The target is riboflavin kinase from Candidatus Uhrbacteria.

Target sequence: MKFSGMVIEGDKRGTALGFPTANLDTNIDLDPGVYAVWVHHLGERLEGVLCFGVKDAAGDMKCEVHLLDYVGNLYGCKLSIEVVGGRLSEIQELPDQDALRRKIEQDILKARLVLTS

Starting nanobody, numbered sequentially along the chain: QVQLVESGGSLVQPGGSLRLSCAASGRTSSIVVMGWFRQAPGKEREFVAAIRIASGRINYADSAKGRFTLSRDNTKNTVYLQMNSLKPDDTAVYYCAALVPVLRNGRENWDIYWGQGTQVTVSS

Co-folded model of the target and the binder:
């Protein structure tokens, strides 16, 4: 599955947990969950983790991408996304920030295994 | 439902070579990816190499390219990591990992299974 979206301002929850995310202004037909992705930006192919289906204040599903090993501001950029493999995990509401961080860390390890050049 | 057992970790001198094995058992026909991570004391677990079982495609971390070779025994559900030109920075516990699709509420998730690890020490 491939799609594109503009990076828009989000609620910065990922940054507070140590996993900065790019929020994409796009609609996609994908089951809610966490996925391994290739991210195309400025002619580069980067590894990423897509989190789709966390609801915003309006009840709309958010499309959030965390880039692995990338440092930089992506606000206002258009990203091209390629989903690789199956769903890595469900969306979970975890009450403990440490539990949520550990889940995200495990999803990142799964994405590293899935993404091949 | 999948069990992974690593072997082959040892003490070696810088410049040396070592071959790690990971044998999978249990419901091994469901494995979609196998690979290796490593973890040095006080550091996060770091990707080393992986193979997609169906396609045979292999991916290496930059730190492993040109020095490590991942291979698979097609008949034994075993992967090998041949490590050459070893450096002190390669000292770590090496963990085998496998991704297995499972159904959760009628939807497929790719769950990860870990071995217990094998110690590699590169020291003069």
């Amino acid at each position: 599955m491939k799609f594109s979206g503009m990076v828009i301002e989000g609620d910065k929850r990922g940054t507070a947990l140590g996993f900065p995310t790019a929020n994409l202004d796009t609609n996609i037909d994908l089951d809610p969950g966490v996925y391994a992705v290739w991210v195309h930006h400025l002619g580069e192919r980067l590894e990423g983790v897509l989190c789709f289906g966390v609801k915003d204040a309006a009840g709309d599903m958010k499309c959030e991408v965390h880039l692995l090993d990338y440092v930089g501001n992506l606000y206002g950029c258009k990203l091209s996304i390629e989903v690789v493999g199956g769903r890595l995990s469900e969306i979970q509401e975890l009450p403990d920030q440490d539990a949520l961080r550990r889940k995200i860390e495990q999803d990142i390890l799964k994405a590293r295994l899935v993404l091949t050049s | 439902q999948v069990q992974l057992v690593e072997s082959g970790g040892s003490l070696v001198q810088p410049g040396g070579s070592l071959r790690l094995s990971c044998a999978a058992s249990g419901r091994t026909s469901s494995i979609v990816v196998m690979g290796w991570f490593r973890q040095a004391p006080g550091k996060e677990r770091e990707f080393v190499a992986a193979i997609r079982i169906a396609s045979g495609r292999i991916n290496y971390a930059d730190s492993a390219k040109g020095r490590f070779t991942l291979s698979r025994d097609n008949t034994k559900n075993t992967v090998y990591l041949q490590m050459n030109s070893l450096k002190p920075d390669d000292t770590a516990v090496y963990y085998c990992a496998a991704l297995v699709p499972v159904l959760r509420n009628g939807r497929e998730n790719w769950d990860i299974y870990w071995g217990q690890g094998t110690q590699v020490t590169v020291s003069s």

All structures and binding effects described here are computed predictions, and none has been measured.

## Candidate 1

Replacing R with S at position 57, in CDR2, gives a predicted gain. The arginine only grazes the target's T116, whereas serine rests against S117, the target's last residue. The binder's A50 and R52 also pick up contacts with T116, though some contacts elsewhere disappear, so the benefit may come from a resettling of the interface. This candidate becomes the current lead.

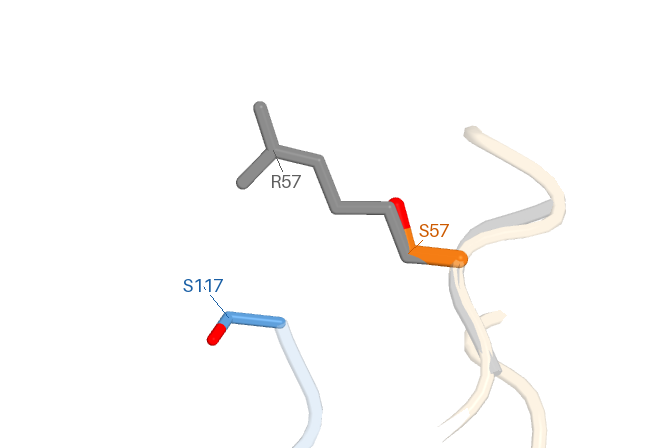
R to S at position 57 beside target S117, with the old binder overlaid on the new pose, the old side chain gray, the new one orange and target residues blue. Each close-up shows one of several predicted models, with close polar atoms joined by dashes; the text counts only contacts that most of the models share.

## Candidate 2

With R to I at position 107, in CDR3, the nanobody is predicted to bind more weakly. Isoleucine lies against the target's D31 and R87 but, being uncharged, cannot keep arginine's salt bridge to D31. That probably contributes to the loss, as may the disappearance of CDR2's new contacts with target T116 and S117. The current lead stays.

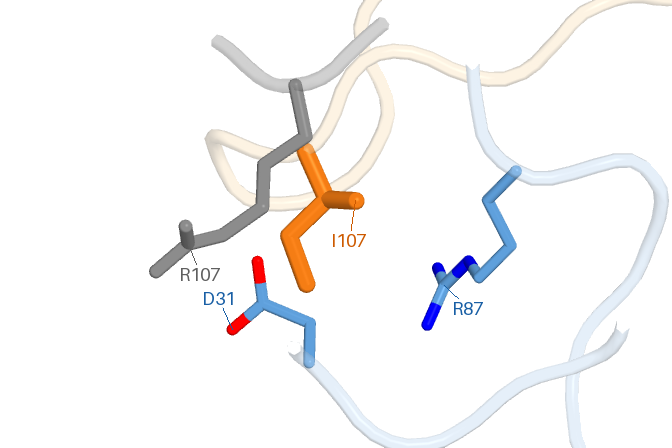
R to I at position 107, with target D31 and R87.

## Candidate 3

This candidate combines V to T at position 33, R to I at 104, R to I at 107 and E to P at 108, and the predicted effect is positive. In CDR1, threonine keeps valine's contact with target L113, reaches T116 and adds a hydrogen bond to the L113 backbone, a plausible benefit of a hydroxyl on a similarly sized side chain.

In CDR3, I104 brushes target R87 and E90, where arginine had no stable contact. P108 preserves the backbone hydrogen bond to target R87 and may stiffen the loop. I107 again gives up the salt bridge. Since that replacement is unfavorable alone, the gain presumably comes from the others or from the combination. All four carry forward into the current lead.

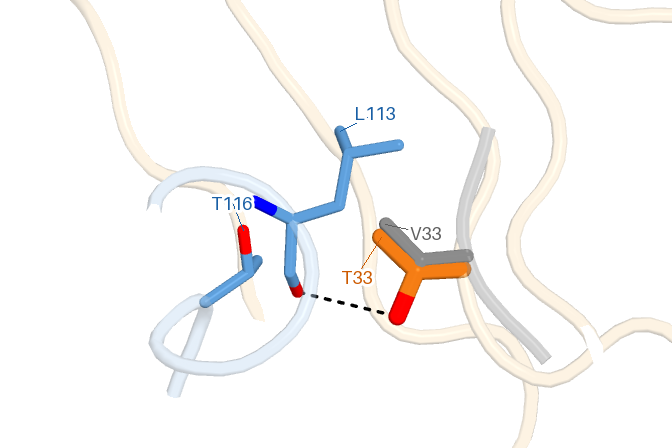
V to T at position 33, with target L113 and T116.

## Candidate 4

R to F at position 52, S to R at 57, I to Y at 104 and W to L at 110 together produce a large predicted loss. Phenylalanine touches target V114 and T116 but cannot reproduce arginine's hydrogen bonds to their backbone. In CDR3, leucine lacks tryptophan's broad ring and its NH group, and loses the contacts with target G85 and V114 and the hydrogen bonds to V84 and G86. Either replacement could be costly, while contacts at binder positions 57 and 104 change little. The current lead is unchanged.

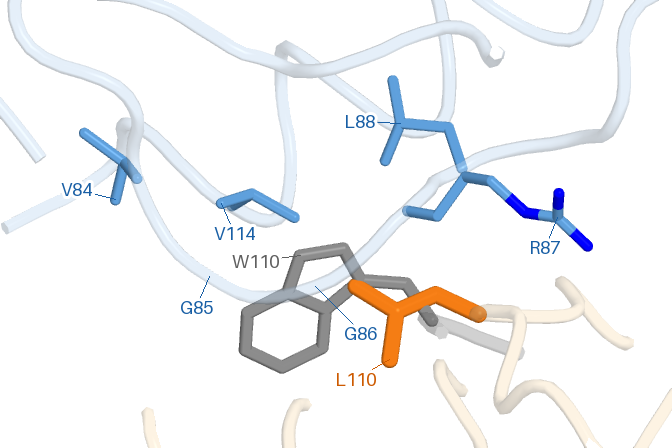
W to L at position 110, with target V84 through L88 and V114.

## Candidate 5

The replacements are N to S at position 59, I to Y at 104, I to N at 107 and N to Y at 109. Predicted binding is about the same. S59 loses asparagine's hydrogen bond to the target's L115 backbone, while Y104 and N107 make little or no contact. Y109 trades a hydrogen bond with target R87 for one with E90 and lies against both. Gains and losses may cancel, and the current lead is kept.

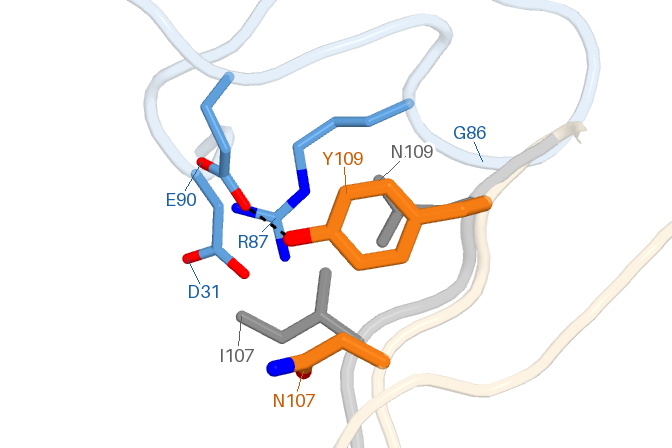
N to Y at position 109 and I to N at 107, with target D31, G86, R87 and E90.

## Candidate 6

With T to V at position 33, I to L at 51, N to T at 59 and L to R at 99, the candidate is predicted to bind much more weakly. It has no reliable modelled pose, so its contacts are unknown. In the current lead, which stays, CDR3's L99 sits against target L113 and V114, a hydrophobic spot likely to suit arginine poorly. Valine also removes the hydroxyl at binder position 33.

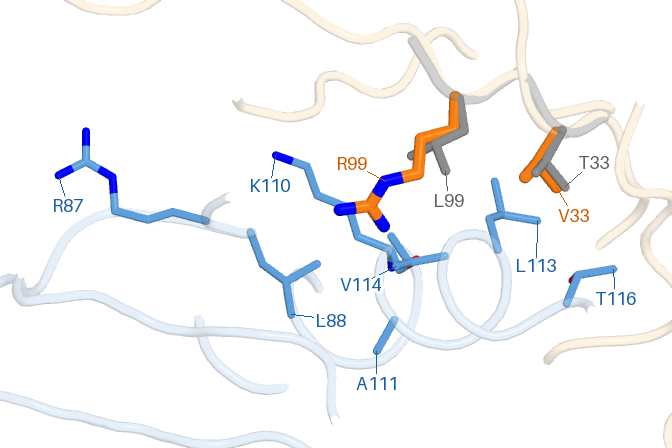
L to R at position 99 and T to V at 33, overlaid on the current lead's pose near target K110, L113, V114 and T116.

## Candidate 7

A large predicted loss follows from A to P at position 50, S to K at 57, N to R at 109 and I to N at 112. The binding arrangement is too uncertain to read. Possibly proline distorts the binder's strand, R109 repels target R87, or asparagine poorly replaces isoleucine's nonpolar contact with target K110 and L113. None is carried forward.

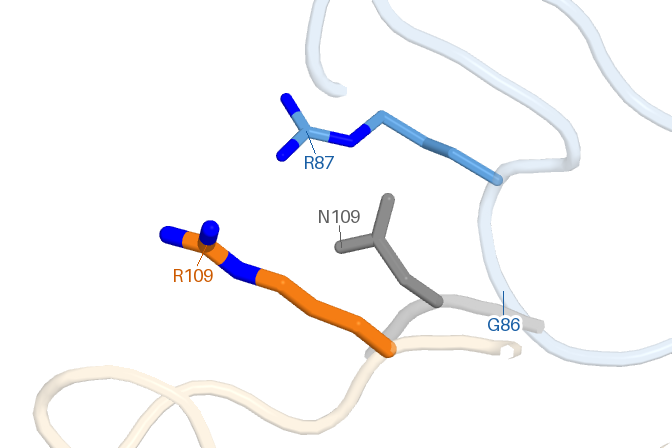
N to R at position 109, overlaid on the current lead's pose near target G86 and R87.

## Candidate 8

Here I to R at position 51, A to D at 98, L to V at 99 and D to N at 111 have a strongly negative predicted effect. The shorter V99 still touches target L113 but no longer reaches V114. The other positions have only marginal contacts to begin with, so the interface does not explain the size of the loss. New charges at 51 and 98 may disturb the nanobody itself. The current lead holds.

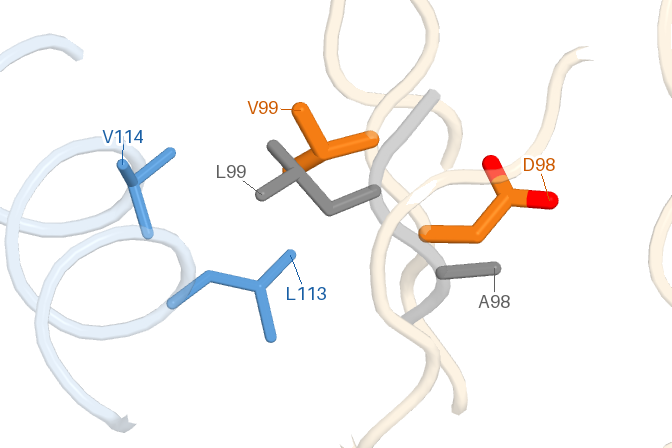
L to V at position 99 and A to D at 98, with target L113 and V114.

## Candidate 9

L to I at position 99 leaves predicted binding essentially unchanged. Isoleucine keeps leucine's contacts with target L113 and V114 and adds K110, while the binder's W110 loses its backbone hydrogen bond to that lysine. Either of these equally sized hydrophobic side chains seems to fit, and the current lead retains leucine.

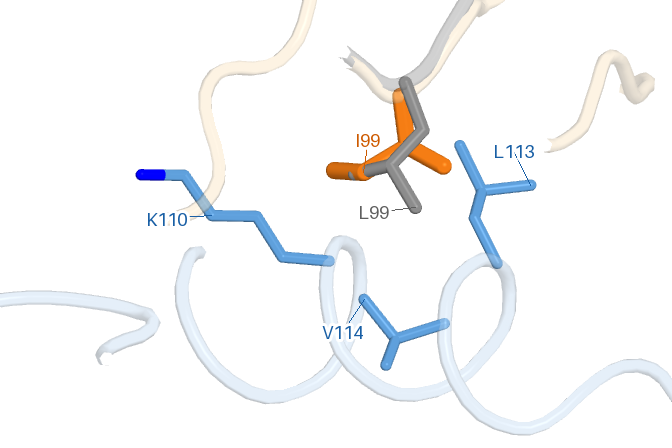
L to I at position 99, with target K110, L113 and V114.

## Candidate 10

S to G at position 57, L to F at 99, W to V at 110 and I to L at 112 are predicted to weaken binding greatly. No trustworthy pose emerges. Valine is probably too small to cover target G85, G86 and V114 as tryptophan does, and phenylalanine may crowd L113, but neither idea is tested separately. The current lead stays.

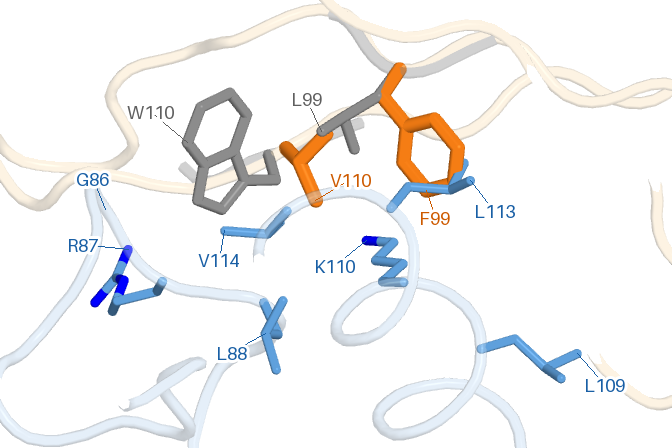
W to V at position 110 and L to F at 99, overlaid on the current lead's pose near target G86, R87, L113 and V114.

## Candidate 11

For N to I at position 59, A to R at 98, L to P at 99 and P to L at 108, the result is a large predicted loss. I59 cannot hydrogen-bond to the target's L115 backbone, and P99 loses V114, although L108 keeps the backbone bond to R87. The binder's T33 also lets go of target L113, and binder D62 approaches the like-charged target D69. The harm seems to spread beyond the replaced positions, and the current lead is retained.

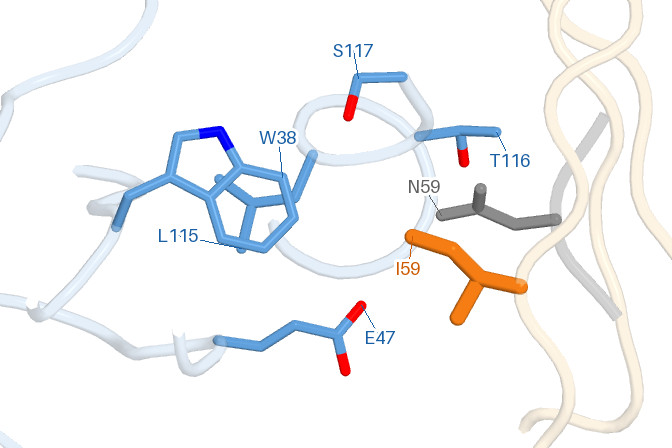
N to I at position 59, with target L115, T116 and S117.

## Candidate 12

With A to Y at position 50 alone, the nanobody is predicted to bind far more weakly. Alanine's methyl group, at the base of CDR2, sits against target T116. The tyrosine version has no dependable pose, but a likely explanation is that the ring does not fit where the partners meet so closely. The current lead keeps alanine.

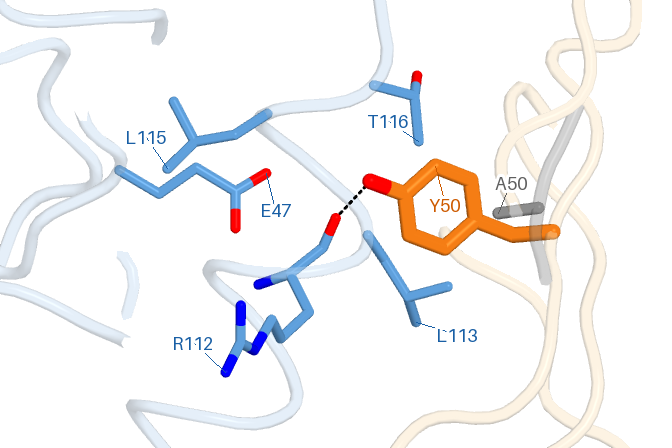
A to Y at position 50, with target R112, L113, L115 and T116.

## Candidate 13

Combining T to L at position 33, A to D at 98, N to V at 109 and D to F at 111 has a strongly negative predicted effect. The binder cannot be placed with confidence. L33 and V109 lack the polar groups that hydrogen-bond to target L113 and R87 in the current lead, which may contribute. These replacements are dropped.

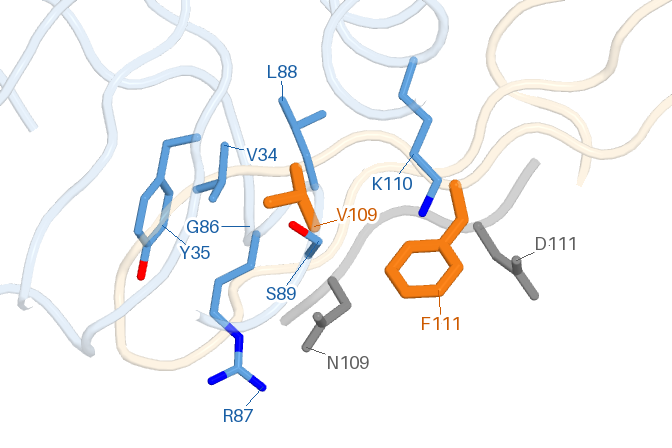
D to F at position 111 and N to V at 109, overlaid on the current lead's pose near target R87, L88, S89 and K110.

## Candidate 14

S to R at position 57 restores the starting residue, with no clear change in predicted binding. Arginine now lies against target S117 and hydrogen-bonds to its backbone. Serine's advantage in candidate 1 therefore seems to depend on the surrounding sequence. The current lead keeps S57.

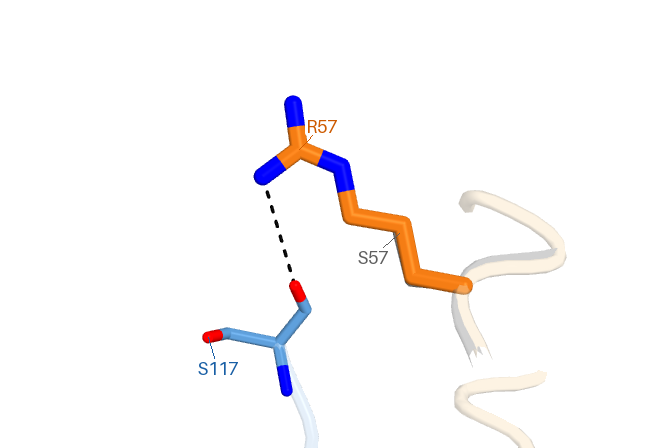
S to R at position 57, with target S117.

## Candidate 15

A to S at position 50, I to L at 104, N to L at 109 and I to V at 112 bring a large predicted loss. S50 only skims target T116, and L109 touches R87 without asparagine's hydrogen bond. L104 remains peripheral, and V112 still meets target K110 and L113. These modest shifts do not clearly account for so large a drop. The current lead stands.

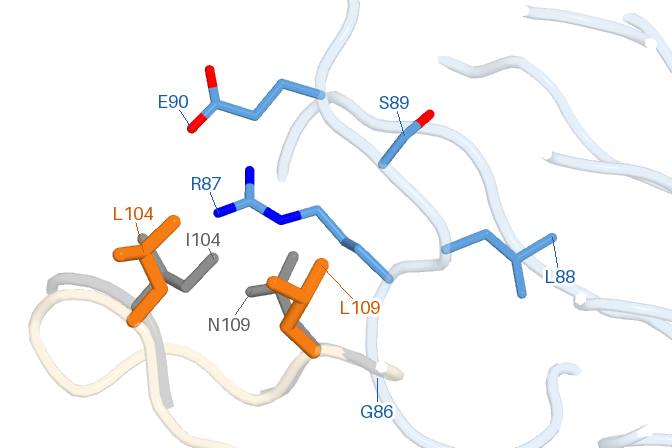
N to L at position 109 and I to L at 104, with target G86 through E90.

## Candidate 16

With T to I at position 33, P to T at 108, N to E at 109 and W to T at 110, binding is predicted to be much weaker. I33 loses the hydrogen bond to target L113, T108 loses the backbone bond to R87, and T110 leaves G85, G86 and V114. E109 forms a salt bridge with target R87 but also sits near the negatively charged E90. The new charge pair apparently cannot offset the losses, and the current lead remains.

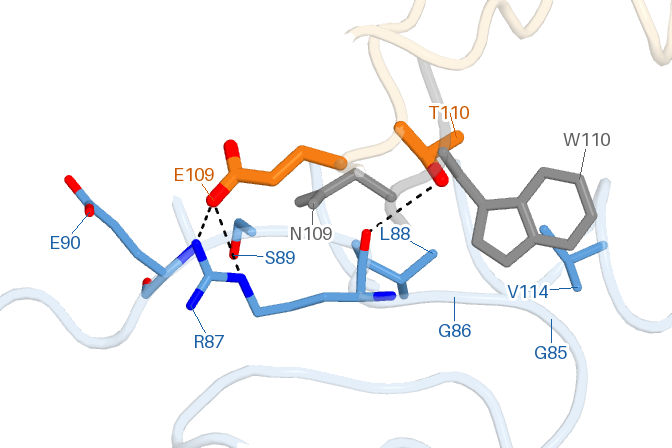
W to T at position 110 and N to E at 109, with target G85 through E90 and V114.

## Candidate 17

The predicted effect of T to M at position 33, R to S at 52, L to M at 99 and I to H at 107 is strongly negative. Without a credible pose, the causes are uncertain. M33 has no hydroxyl to offer target L113, and S52 is probably too short to reach the V114 and T116 backbone. The current lead is unchanged.

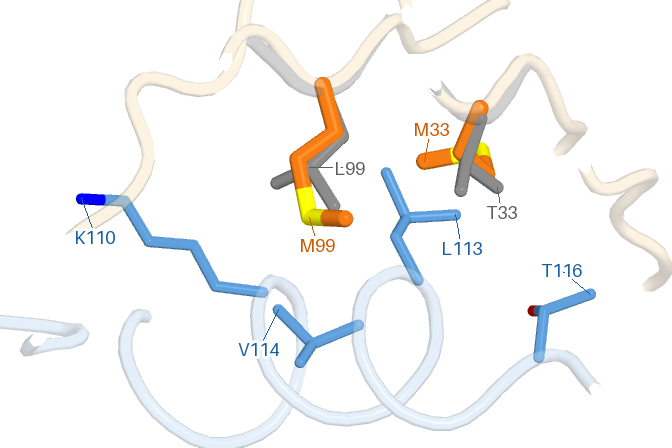
T to M at position 33 and L to M at 99, overlaid on the current lead's pose near target K110, L113, V114 and T116.

## Candidate 18

I to L at position 104 is predicted to be neutral. Leucine settles against target E90, which isoleucine only grazes, but extra contact at this edge seems to add little. The current lead keeps isoleucine.

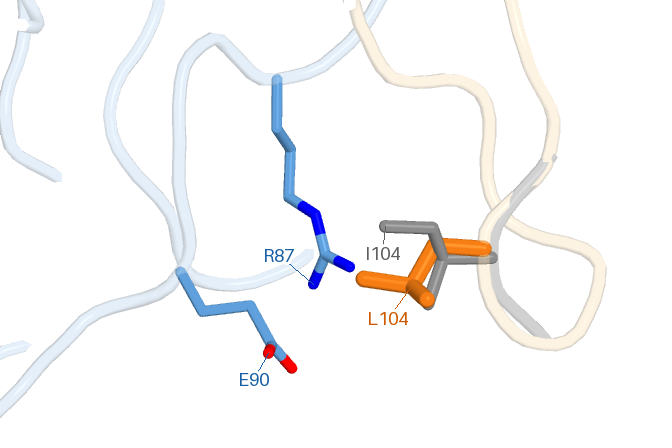
I to L at position 104, with target R87 and E90.

## What the predictions favor

The best design is candidate 3, which has a confidently modelled interface and is predicted to bind much more tightly than the start. It carries V to T at position 33, R to S at 57, R to I at 104 and 107, and E to P at 108.

Final sequence: QVQLVESGGSLVQPGGSLRLSCAASGRTSSIVTMGWFRQAPGKEREFVAAIRIASGSINYADSAKGRFTLSRDNTKNTVYLQMNSLKPDDTAVYYCAALVPVLINGIPNWDIYWGQGTQVTVSS

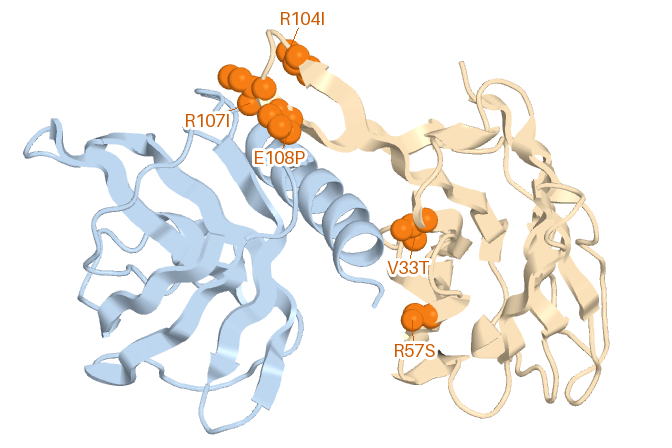
The final complex, with the target pale blue, the binder pale orange and the side chains that differ from the start as orange spheres.

The predictions favor hydrophobic cover for the target's C-terminal helix around L109, L113 and V114, supplied by binder F37, I112, W114 and leucine or isoleucine at 99. They also favor hydrogen bonds to the backbone of target L113 through T116, from a small hydroxyl-bearing residue at binder position 33, a long donor at 52 and N59. Along target V84 through R87, the preferred arrangement is a broad tryptophan at binder position 110, backbone pairing from 108 and 110, and a hydrogen-bonding side chain at 109. Binder positions 57 and 104 appear more forgiving.

The clearest things to avoid are a bulky ring at binder position 50 and removal of the R107 salt bridge without other changes. Shrinking W110, making position 33 nonpolar and putting a charge at 98 or 99 also accompany large predicted losses, though only alongside other replacements, so their individual costs remain uncertain.